The target is a peptidase A2 domain-containing protein from Anaerolineales.

Target sequence: MIPYDTQFDPPAIVLPVTIGGVVHRRPRIELSALIDTGADITAVPELLVERLKLYPVGRLQLEDANAVKTVVFTYEANMAMAKEPVKKMEVIVTPYPFAILGRDWLSDYYLLLDGPGRQFQLSTSVTS

Starting nanobody, numbered sequentially rather than by an antibody scheme: QVQLAETGGGLVQPGGARTLSCAASESTFVIHNMGWYRQAPGKPRELVAEISSDGTINYGDSLKGRFTISRDNAANTVNLQMNNLAPEDTALYYCNALFIYKGLRPHYWGQGTQVTVSS

Predicted structure:
Amino acid sequence: MIPYDTQFDPPAIVLPVTIGGVVHRRPRIELSALIDTGADITAVPELLVERLKLYPVGRLQLEDANAVKTVVFTYEANMAMAKEPVKKMEVIVTPYPFAILGRDWLSDYYLLLDGPGRQFQLSTSVTS
Amino acid sequence: QVQLAETGGGLVQPGGARTLSCAASESTFVIHNMGWYRQAPGKPRELVAEISSDGTINYGDSLKGRFTISRDNAANTVNLQMNNLAPEDTALYYCNALFIYKGLRPHYWGQGTQVTVSS
């Protein structure tokens, strides 16, 4: 179980991830990632594009809550939680200093929220 | 991850003036609020001034009128002009950046720059 991150107000479901490029596998950067079940696609801080030499692989149309549409590039990145296998991801970028783990990431996991305990668990199986 | 570089601290005489500056390490961040907090020895950290990306300003109690905050959104820099400084203004001044994501409000802090007001 991982305690909620109190750097956020209200406290948030955050864990460290390591992010690297696919073509250029070094350097790798560790940063906080917010779990967001309301996000369709995983996002990384825009600053990582230059720092990790991330390769653009596509484009995506985003629509915000006000129906404003924007076309953005997608990038290929290698991402890992601590002690977990690396996953190759197609991501977008954001102007925040933390990553956002969307449902594309979360689809491989069970998410347990212990609200009263202010803690959570992300696991691959209850029985395995 | 967010590095905030404060400058402009130091020793100043009573009645003097100082400008504190802070720059975020990365211009691609969209920072909702930038501002300044201070902490004197034995006292809690308190708001001095903050300014949002839309220009809305909030000053701490009893500091209004002597201090002026301004911001350059493109550079992610914030300045605090402090006038008519008194010994009570002696403190460690921290730059602060607030982000807002879906109602979540993380704060990021600089290391602080000391301002000392003494004769």

Every structure and outcome here reflects how a prediction model sees the interface, and none is a laboratory measurement.

## Mutant 1

Q: In the binder's CDR1, Val30 rests against target Pro95 and shares a backbone hydrogen bond with it. In CDR3, Phe99 lies on target Tyr96 and Pro97, while Gly103 grazes target Asp9 and Pro10. What do V30I, F99Y and G103L do together?

A: Predicted binding is greatly reduced, so the starting design remains the parent, the best design so far and the basis of the next mutant. The model finds no reliable placement for the binder, and the loss cannot be assigned to any one replacement.

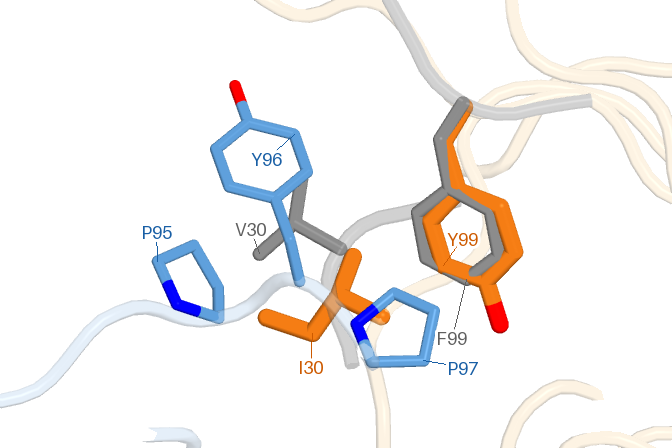
F99Y and V30I near target Pro95, Tyr96 and Pro97, with old side chains gray, new ones orange and target residues blue. In every panel, a dashed line is a polar contact in that particular model; only those that persist from model to model count as bonds in the text.

## Mutant 2

Q: Binder Phe99 sets its ring against target Tyr96 and Pro97. What happens with F99L, which is hydrophobic but not aromatic?

A: Predicted affinity falls sharply, and no dependable complex emerges. Leucine may cover this patch less well in the present setting, though that need not mean the position always requires a ring.

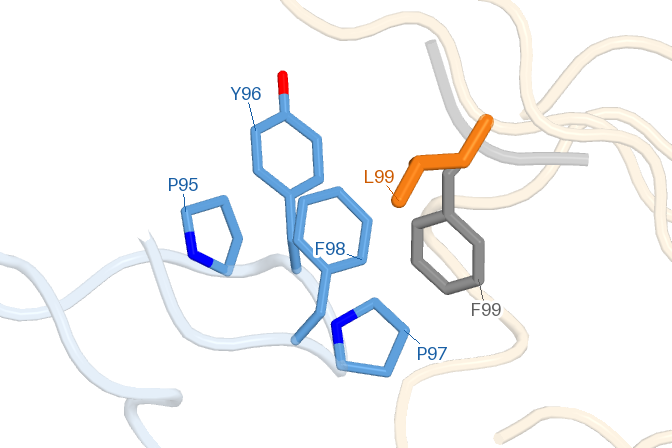
F99L beside target Pro95, Tyr96, Pro97 and Phe98.

## Mutant 3

Q: Binder Phe29 touches target Leu47, Tyr96 and Pro97, while binder Val30 and Arg105 make backbone hydrogen bonds to target Pro95 and Asp9, respectively. How does the combination of F29W, V30E and R105H fare?

A: It is predicted to be harmful. All three new residues keep their predecessors' contacts, which therefore do not explain the decline.

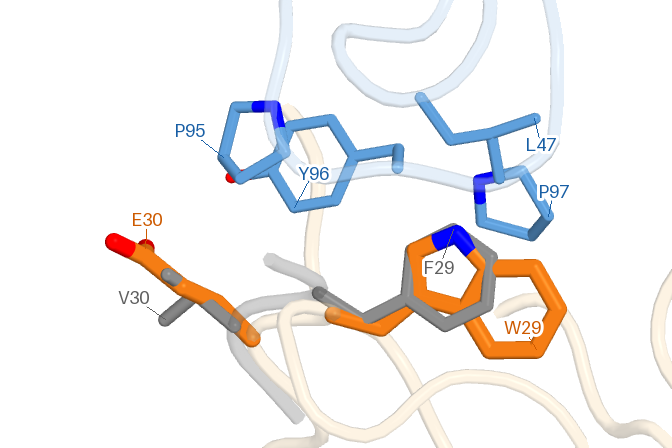
F29W and V30E with target Leu47, Pro95, Tyr96 and Pro97.

## Mutant 4

Q: Binder Val30 sits on target Pro95, binder His32 has no lasting contact, and Pro106 in CDR3 meets target Phe8. What follows from V30L, H32N and P106V?

A: Predicted binding is improved, and this mutant becomes the parent. Val106 reaches target Gln7 as well as Phe8. In CDR1, neither Leu30 nor Asn32 holds a steady contact, Phe29 loses its partners, and Ile31 takes over at target Pro95. The wider reach of valine may contribute, but this mutant alone cannot separate the three replacements.

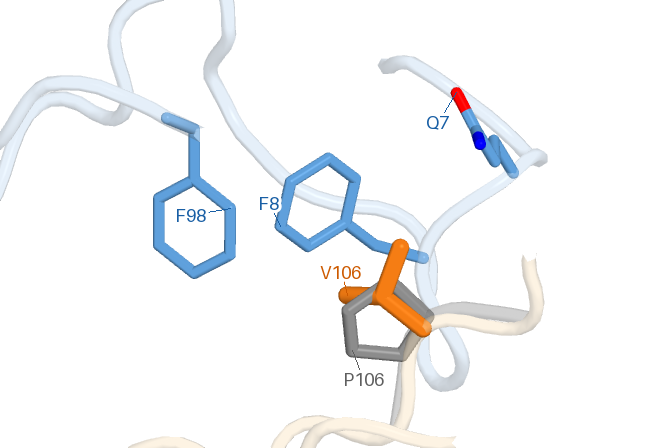
P106V near target Gln7, Phe8 and Phe98.

## Mutant 5

Q: Tyr101 in CDR3 nestles among target Leu34, Asp36, Tyr96, Phe98 and Ile100, hydrogen bonding to Asp36. Binder Lys102 forms a salt bridge with that aspartate, and Ser27 in CDR1 has no stable partner. What is the effect of S27R, Y101G and K102R?

A: Predicted affinity falls steeply, and the binder's position becomes uncertain. Glycine is the likeliest culprit, since it removes both the ring and its hydroxyl, although the two arginines cannot be cleared.

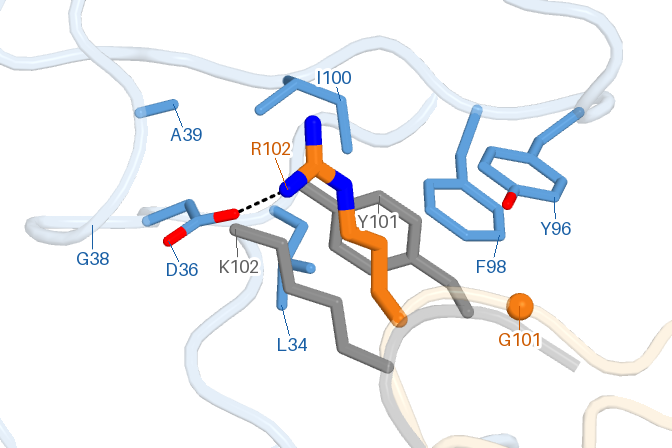
Y101G and K102R amid target Leu34, Asp36, Gly38, Tyr96, Phe98 and Ile100.

## Mutant 6

Q: Binder Ile31 touches target Pro95 and Tyr96, binder Tyr101 bonds to target Asp36, and Tyr108 in CDR3 leans on target Pro97. What if all three become phenylalanine, through I31F, Y101F and Y108F?

A: The set is predicted to be very harmful and yields no trustworthy pose. Phe101 lacks the hydroxyl that can bond to Asp36, a plausible cost, but added bulk at binder position 31 or the missing hydroxyl at 108 could also matter.

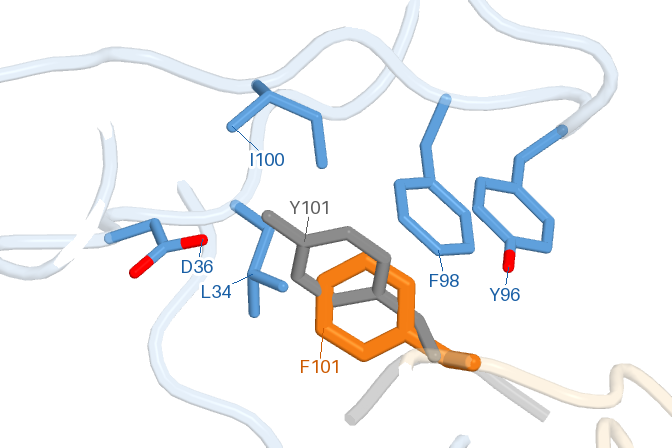
Y101F among target Leu34, Asp36, Tyr96, Phe98 and Ile100.

## Mutant 7

Q: Binder Phe99 still covers target Tyr96 and Pro97. How does the flexible side chain introduced by F99M compare?

A: Predicted binding is much reduced. Met99 touches the same two residues, so the contacts offer no explanation. One possibility is that methionine pays more to settle into a single shape.

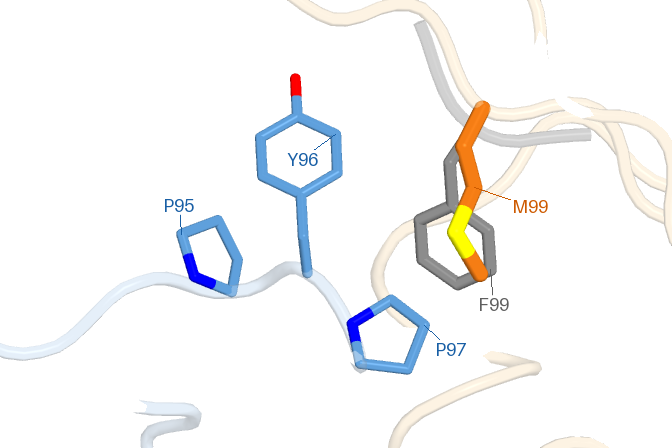
F99M next to target Pro95, Tyr96 and Pro97.

## Mutant 8

Q: Binder Tyr101 and Lys102 both engage target Asp36, and Leu104 in CDR3 lies against target Phe8, Pro10 and Leu34. What comes of Y101W, K102R and L104V?

A: Predicted affinity falls a long way. Trp101 keeps the hydrophobic neighbours and a hydrogen bond to Asp36, but no longer presses against that residue. Arg102 keeps the salt bridge and adds a bond to the backbone of target Gly38, and binder Val106 gains target Phe98. Val104, however, reaches only Phe8. The lost packing may outweigh the additions, a reminder that an extra hydrogen bond guarantees nothing.

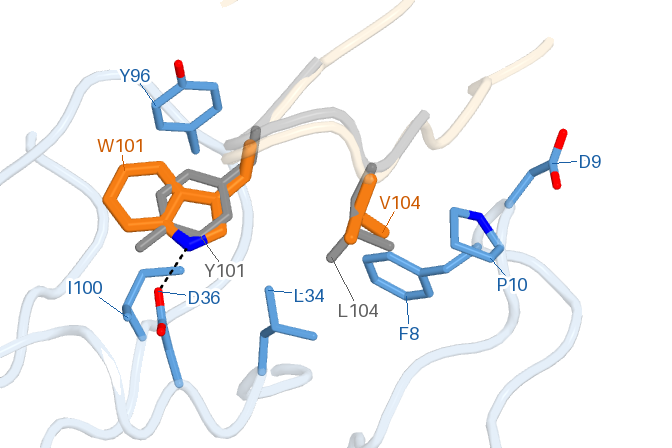
Y101W and L104V with target Phe8, Pro10, Leu34, Asp36, Tyr96 and Ile100.

## Mutant 9

Q: The ring of binder Tyr108 rests on target Pro97. What does Y108M do?

A: Predicted binding is reduced. Met108 still meets Pro97, but Val2 in the binder's framework loses that proline, and binder Val106 loses target Gln7. Tyrosine may help position its neighbours in addition to making its own contact.

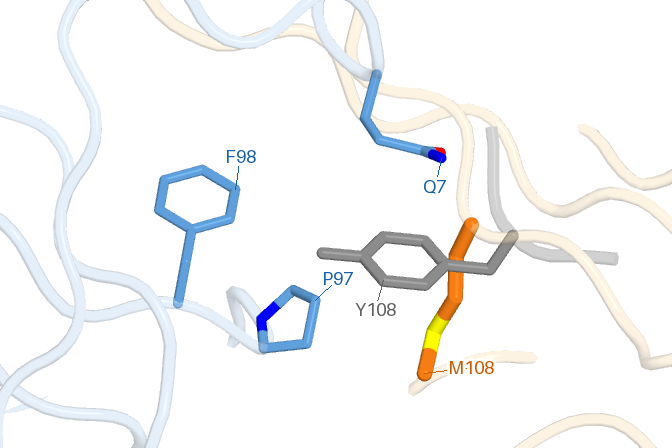
Y108M near target Gln7, Pro97 and Phe98.

## Mutant 10

Q: Y108W puts a larger aromatic group where binder Tyr108 meets target Pro97. How does the mutant compare with the parent?

A: This replacement is predicted to be harmful. Trp108 stays on Pro97, leaving no obvious cause among the contacts. The site may prefer the particular size and shape of tyrosine.

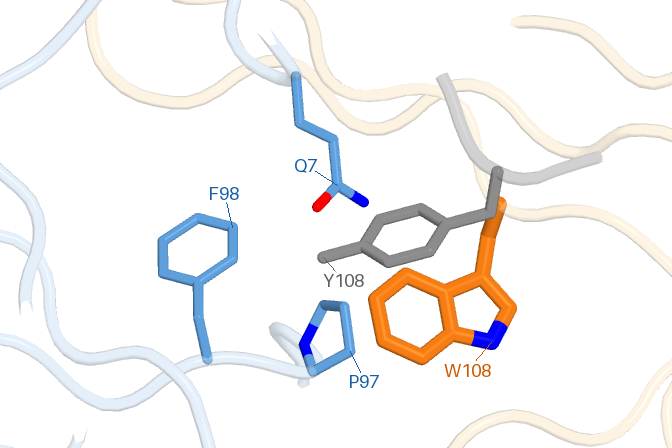
Y108W beside target Gln7, Pro97 and Phe98.

## Mutant 11

Q: Binder Ile31 contacts target Pro95 and Tyr96, binder Tyr101 fills the pocket beside target Asp36, and binder Tyr108 covers target Pro97. What is the result of I31F, Y101E and Y108L?

A: Predicted binding is severely reduced, with no credible docking arrangement. Glutamate would bring a negative charge into a largely hydrophobic site next to an aspartate. That is a likely source of trouble, though the other replacements may add to it.

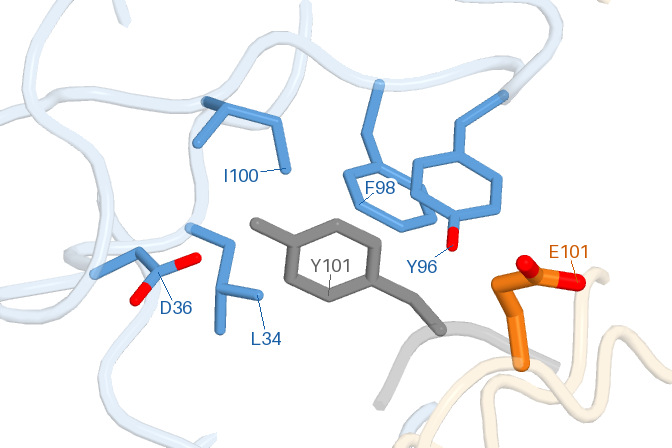
Y101E with target Leu34, Asp36, Tyr96, Phe98 and Ile100.

## Mutant 12

Q: Y108T exchanges the binder's ring on target Pro97 for a short, branched side chain that also bears a hydroxyl. What happens?

A: Predicted affinity falls. Thr108 only brushes Pro97, and binder Val106 lets go of target Gln7. Threonine seems too short to cover the proline, and its hydroxyl does not appear to compensate.

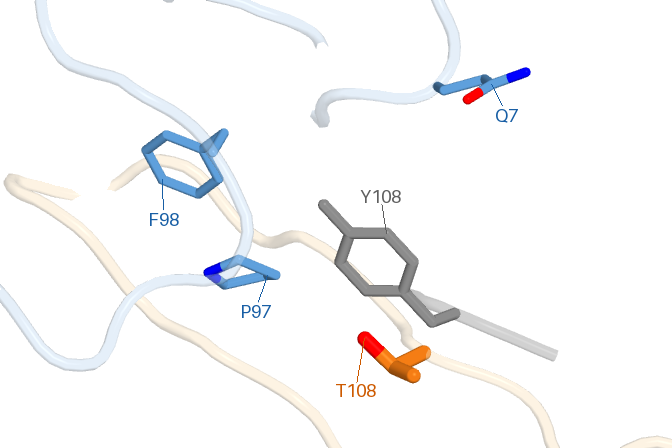
Y108T alongside target Gln7, Pro97 and Phe98.

## Mutant 13

Q: Binder Tyr101 combines a hydrogen bond to target Asp36 with packing against target Leu34, Tyr96, Phe98 and Ile100. What does Y101I do alone?

A: It is predicted to be highly harmful, and the model cannot settle on a bound arrangement. Here the loss belongs to position 101. Hydrophobic character is apparently insufficient, since isoleucine offers neither the reach of the flat ring nor a polar tip for Asp36.

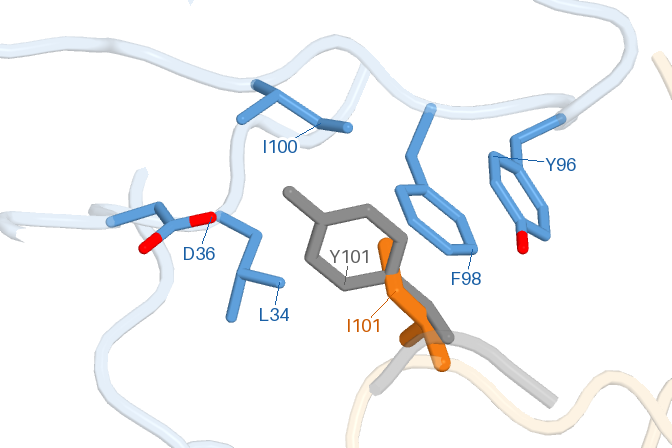
Y101I amid target Leu34, Asp36, Tyr96, Phe98 and Ile100.

## Mutant 14

Q: Binder Val106 touches target Gln7 and Phe8. What happens when V106P restores the starting residue while binder Leu30 and Asn32 stay?

A: Predicted binding is reduced. Pro106 touches only Phe8, and binder Tyr108 picks up Gln7. This reversal isolates one replacement from mutant 4 and shows that valine is favored over proline here, perhaps because it spans both target residues or constrains the loop less.

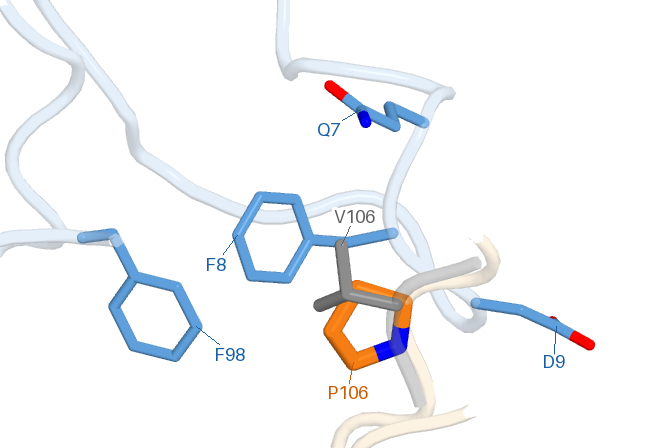
V106P near target Gln7, Phe8, Asp9 and Phe98.

## Mutant 15

Q: Binder Leu104 sits against target Phe8, Pro10 and Leu34. What is the effect of removing one carbon with L104V?

A: Predicted affinity falls. Val104 keeps no consistent contact with the target, which suggests that reaching this hydrophobic patch takes a longer side chain. The same shortening may account for part of the loss in mutant 8.

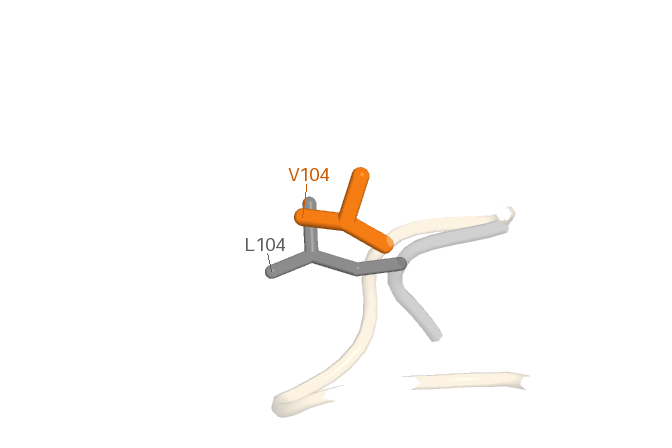
L104V, with the parent binder superimposed on the mutant's pose.

## Mutant 16

Q: Binder Ser27 has no regular partner, binder Phe99 lies on target Tyr96 and Pro97, and binder Leu104 meets target Phe8, Pro10 and Leu34. How do S27H, F99Y and L104Y fare?

A: Together they are predicted to be helpful, and all three pass into the new parent. His27 reaches Leu47 on a target helix, Tyr99 retains both partners, and Tyr104 adds target Ala12 to those of leucine. Fuller coverage at position 104 would fit the result with valine, but no single replacement can take the credit. F99Y also appeared in mutant 1, so a losing combination need not rule out each of its members.

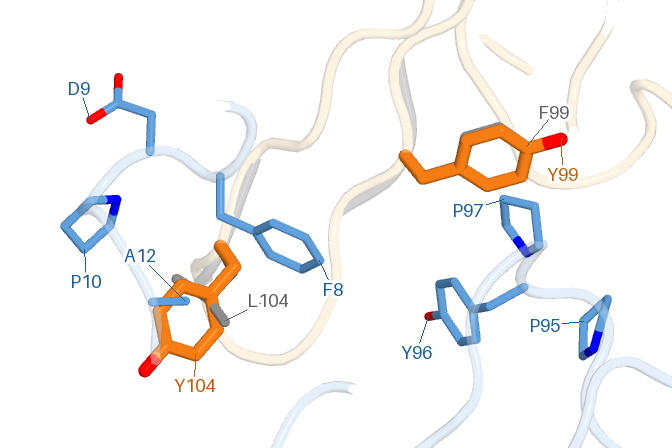
L104Y and F99Y with target Phe8, Pro10, Ala12, Tyr96 and Pro97.

## Mutant 17

Q: Binder Tyr99 now rests on target Tyr96 and Pro97. What does Y99L do in this parent?

A: Predicted affinity rises, and Leu99 is carried forward. It touches the same two residues, while contacts shift elsewhere. Binder Glu26 gains target Leu47, and binder Phe29 regains target Leu47 and Tyr96. Binder Ile31 leaves target Pro95 and Tyr96, and binder His107 loses a backbone hydrogen bond to target Gln7.

Leucine at this position was predicted to be very harmful in mutant 2. With the intervening replacements in place, its smaller size may let CDR1 settle more favorably.

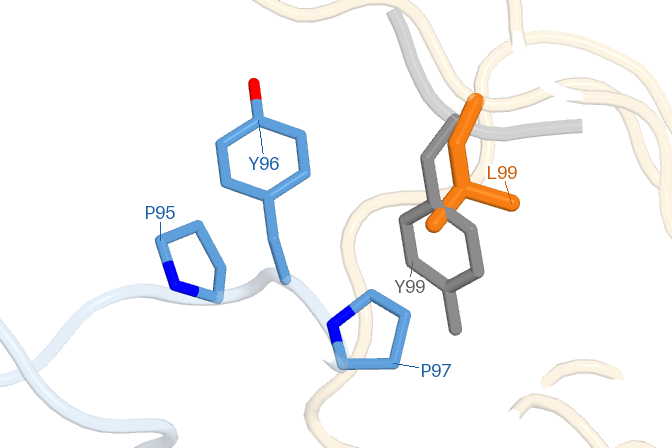
Y99L beside target Pro95, Tyr96 and Pro97.

## Mutant 18

Q: Binder Tyr108 continues to lean on target Pro97. How does Y108M fare now that the parent carries His27, Leu99 and Tyr104?

A: Predicted binding is greatly reduced, and the parent stands. Met108 scarcely reaches Pro97. In CDR1, Glu26 and Phe29 lose target Leu47, Phe29 also loses target Tyr96, and His27 and Ile31 move onto target Pro95, with His27 bonding to its backbone. As in mutant 9, the changes spread beyond the replaced residue, suggesting that Tyr108 helps set the binder's orientation.

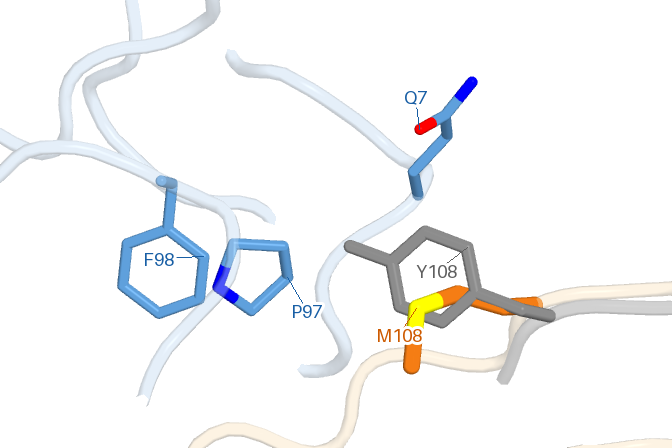
Y108M with target Gln7, Pro97 and Phe98.

## What the predictions favor

The best design is mutant 17, which differs from the start by S27H, V30L, H32N, F99L, L104Y and P106V. Its predicted binding is greatly improved over the start, and its interface is modelled with confidence.

Final sequence: QVQLAETGGGLVQPGGARTLSCAASEHTFLINNMGWYRQAPGKPRELVAEISSDGTINYGDSLKGRFTISRDNAANTVNLQMNNLAPEDTALYYCNALLIYKGYRVHYWGQGTQVTVSS

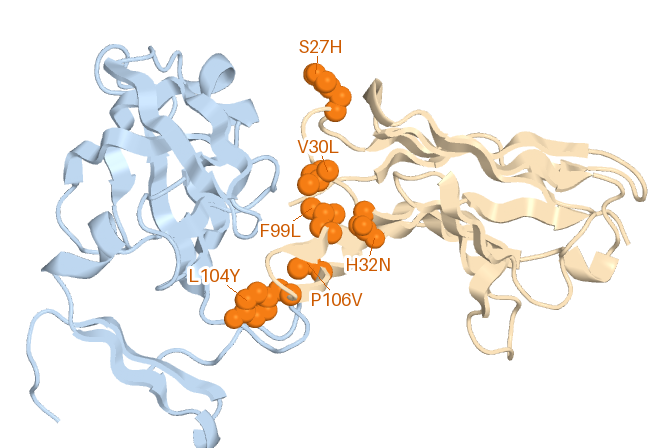
The whole final complex, with the target pale blue, the binder pale orange and side chains that differ from the start as orange spheres.

The predictions favor a CDR3 that lays hydrophobic side chains across a site made mostly of loops, while supplying polar partners for target Asp36. Binder Tyr101 does both, filling the pocket lined by target Leu34, Tyr96, Phe98 and Ile100, and binder Lys102 adds the salt bridge. Binder position 104 suits a side chain long enough to reach target Phe8, Pro10 and Leu34, such as leucine or tyrosine. Valine is preferred to proline at 106, against target Gln7 and Phe8, and tyrosine is the best residue tried at 108, against target Pro97.

In CDR1, Glu26 meets target Leu47, and the ring of Phe29 spans target Leu47, Tyr96 and Pro97. Backbone hydrogen bonds tie binder Leu30, Ile100 and Arg105 to target Pro95, Tyr96 and Asp9, respectively. Binder position 99 takes a hydrophobic side chain over target Tyr96 and Pro97, with leucine favored in the final setting but not in the starting one.

The predictions argue against replacing binder Tyr101 or Tyr108, shortening position 104 to valine, returning 106 to proline, or assuming that a result at position 99 carries over from one parent to another.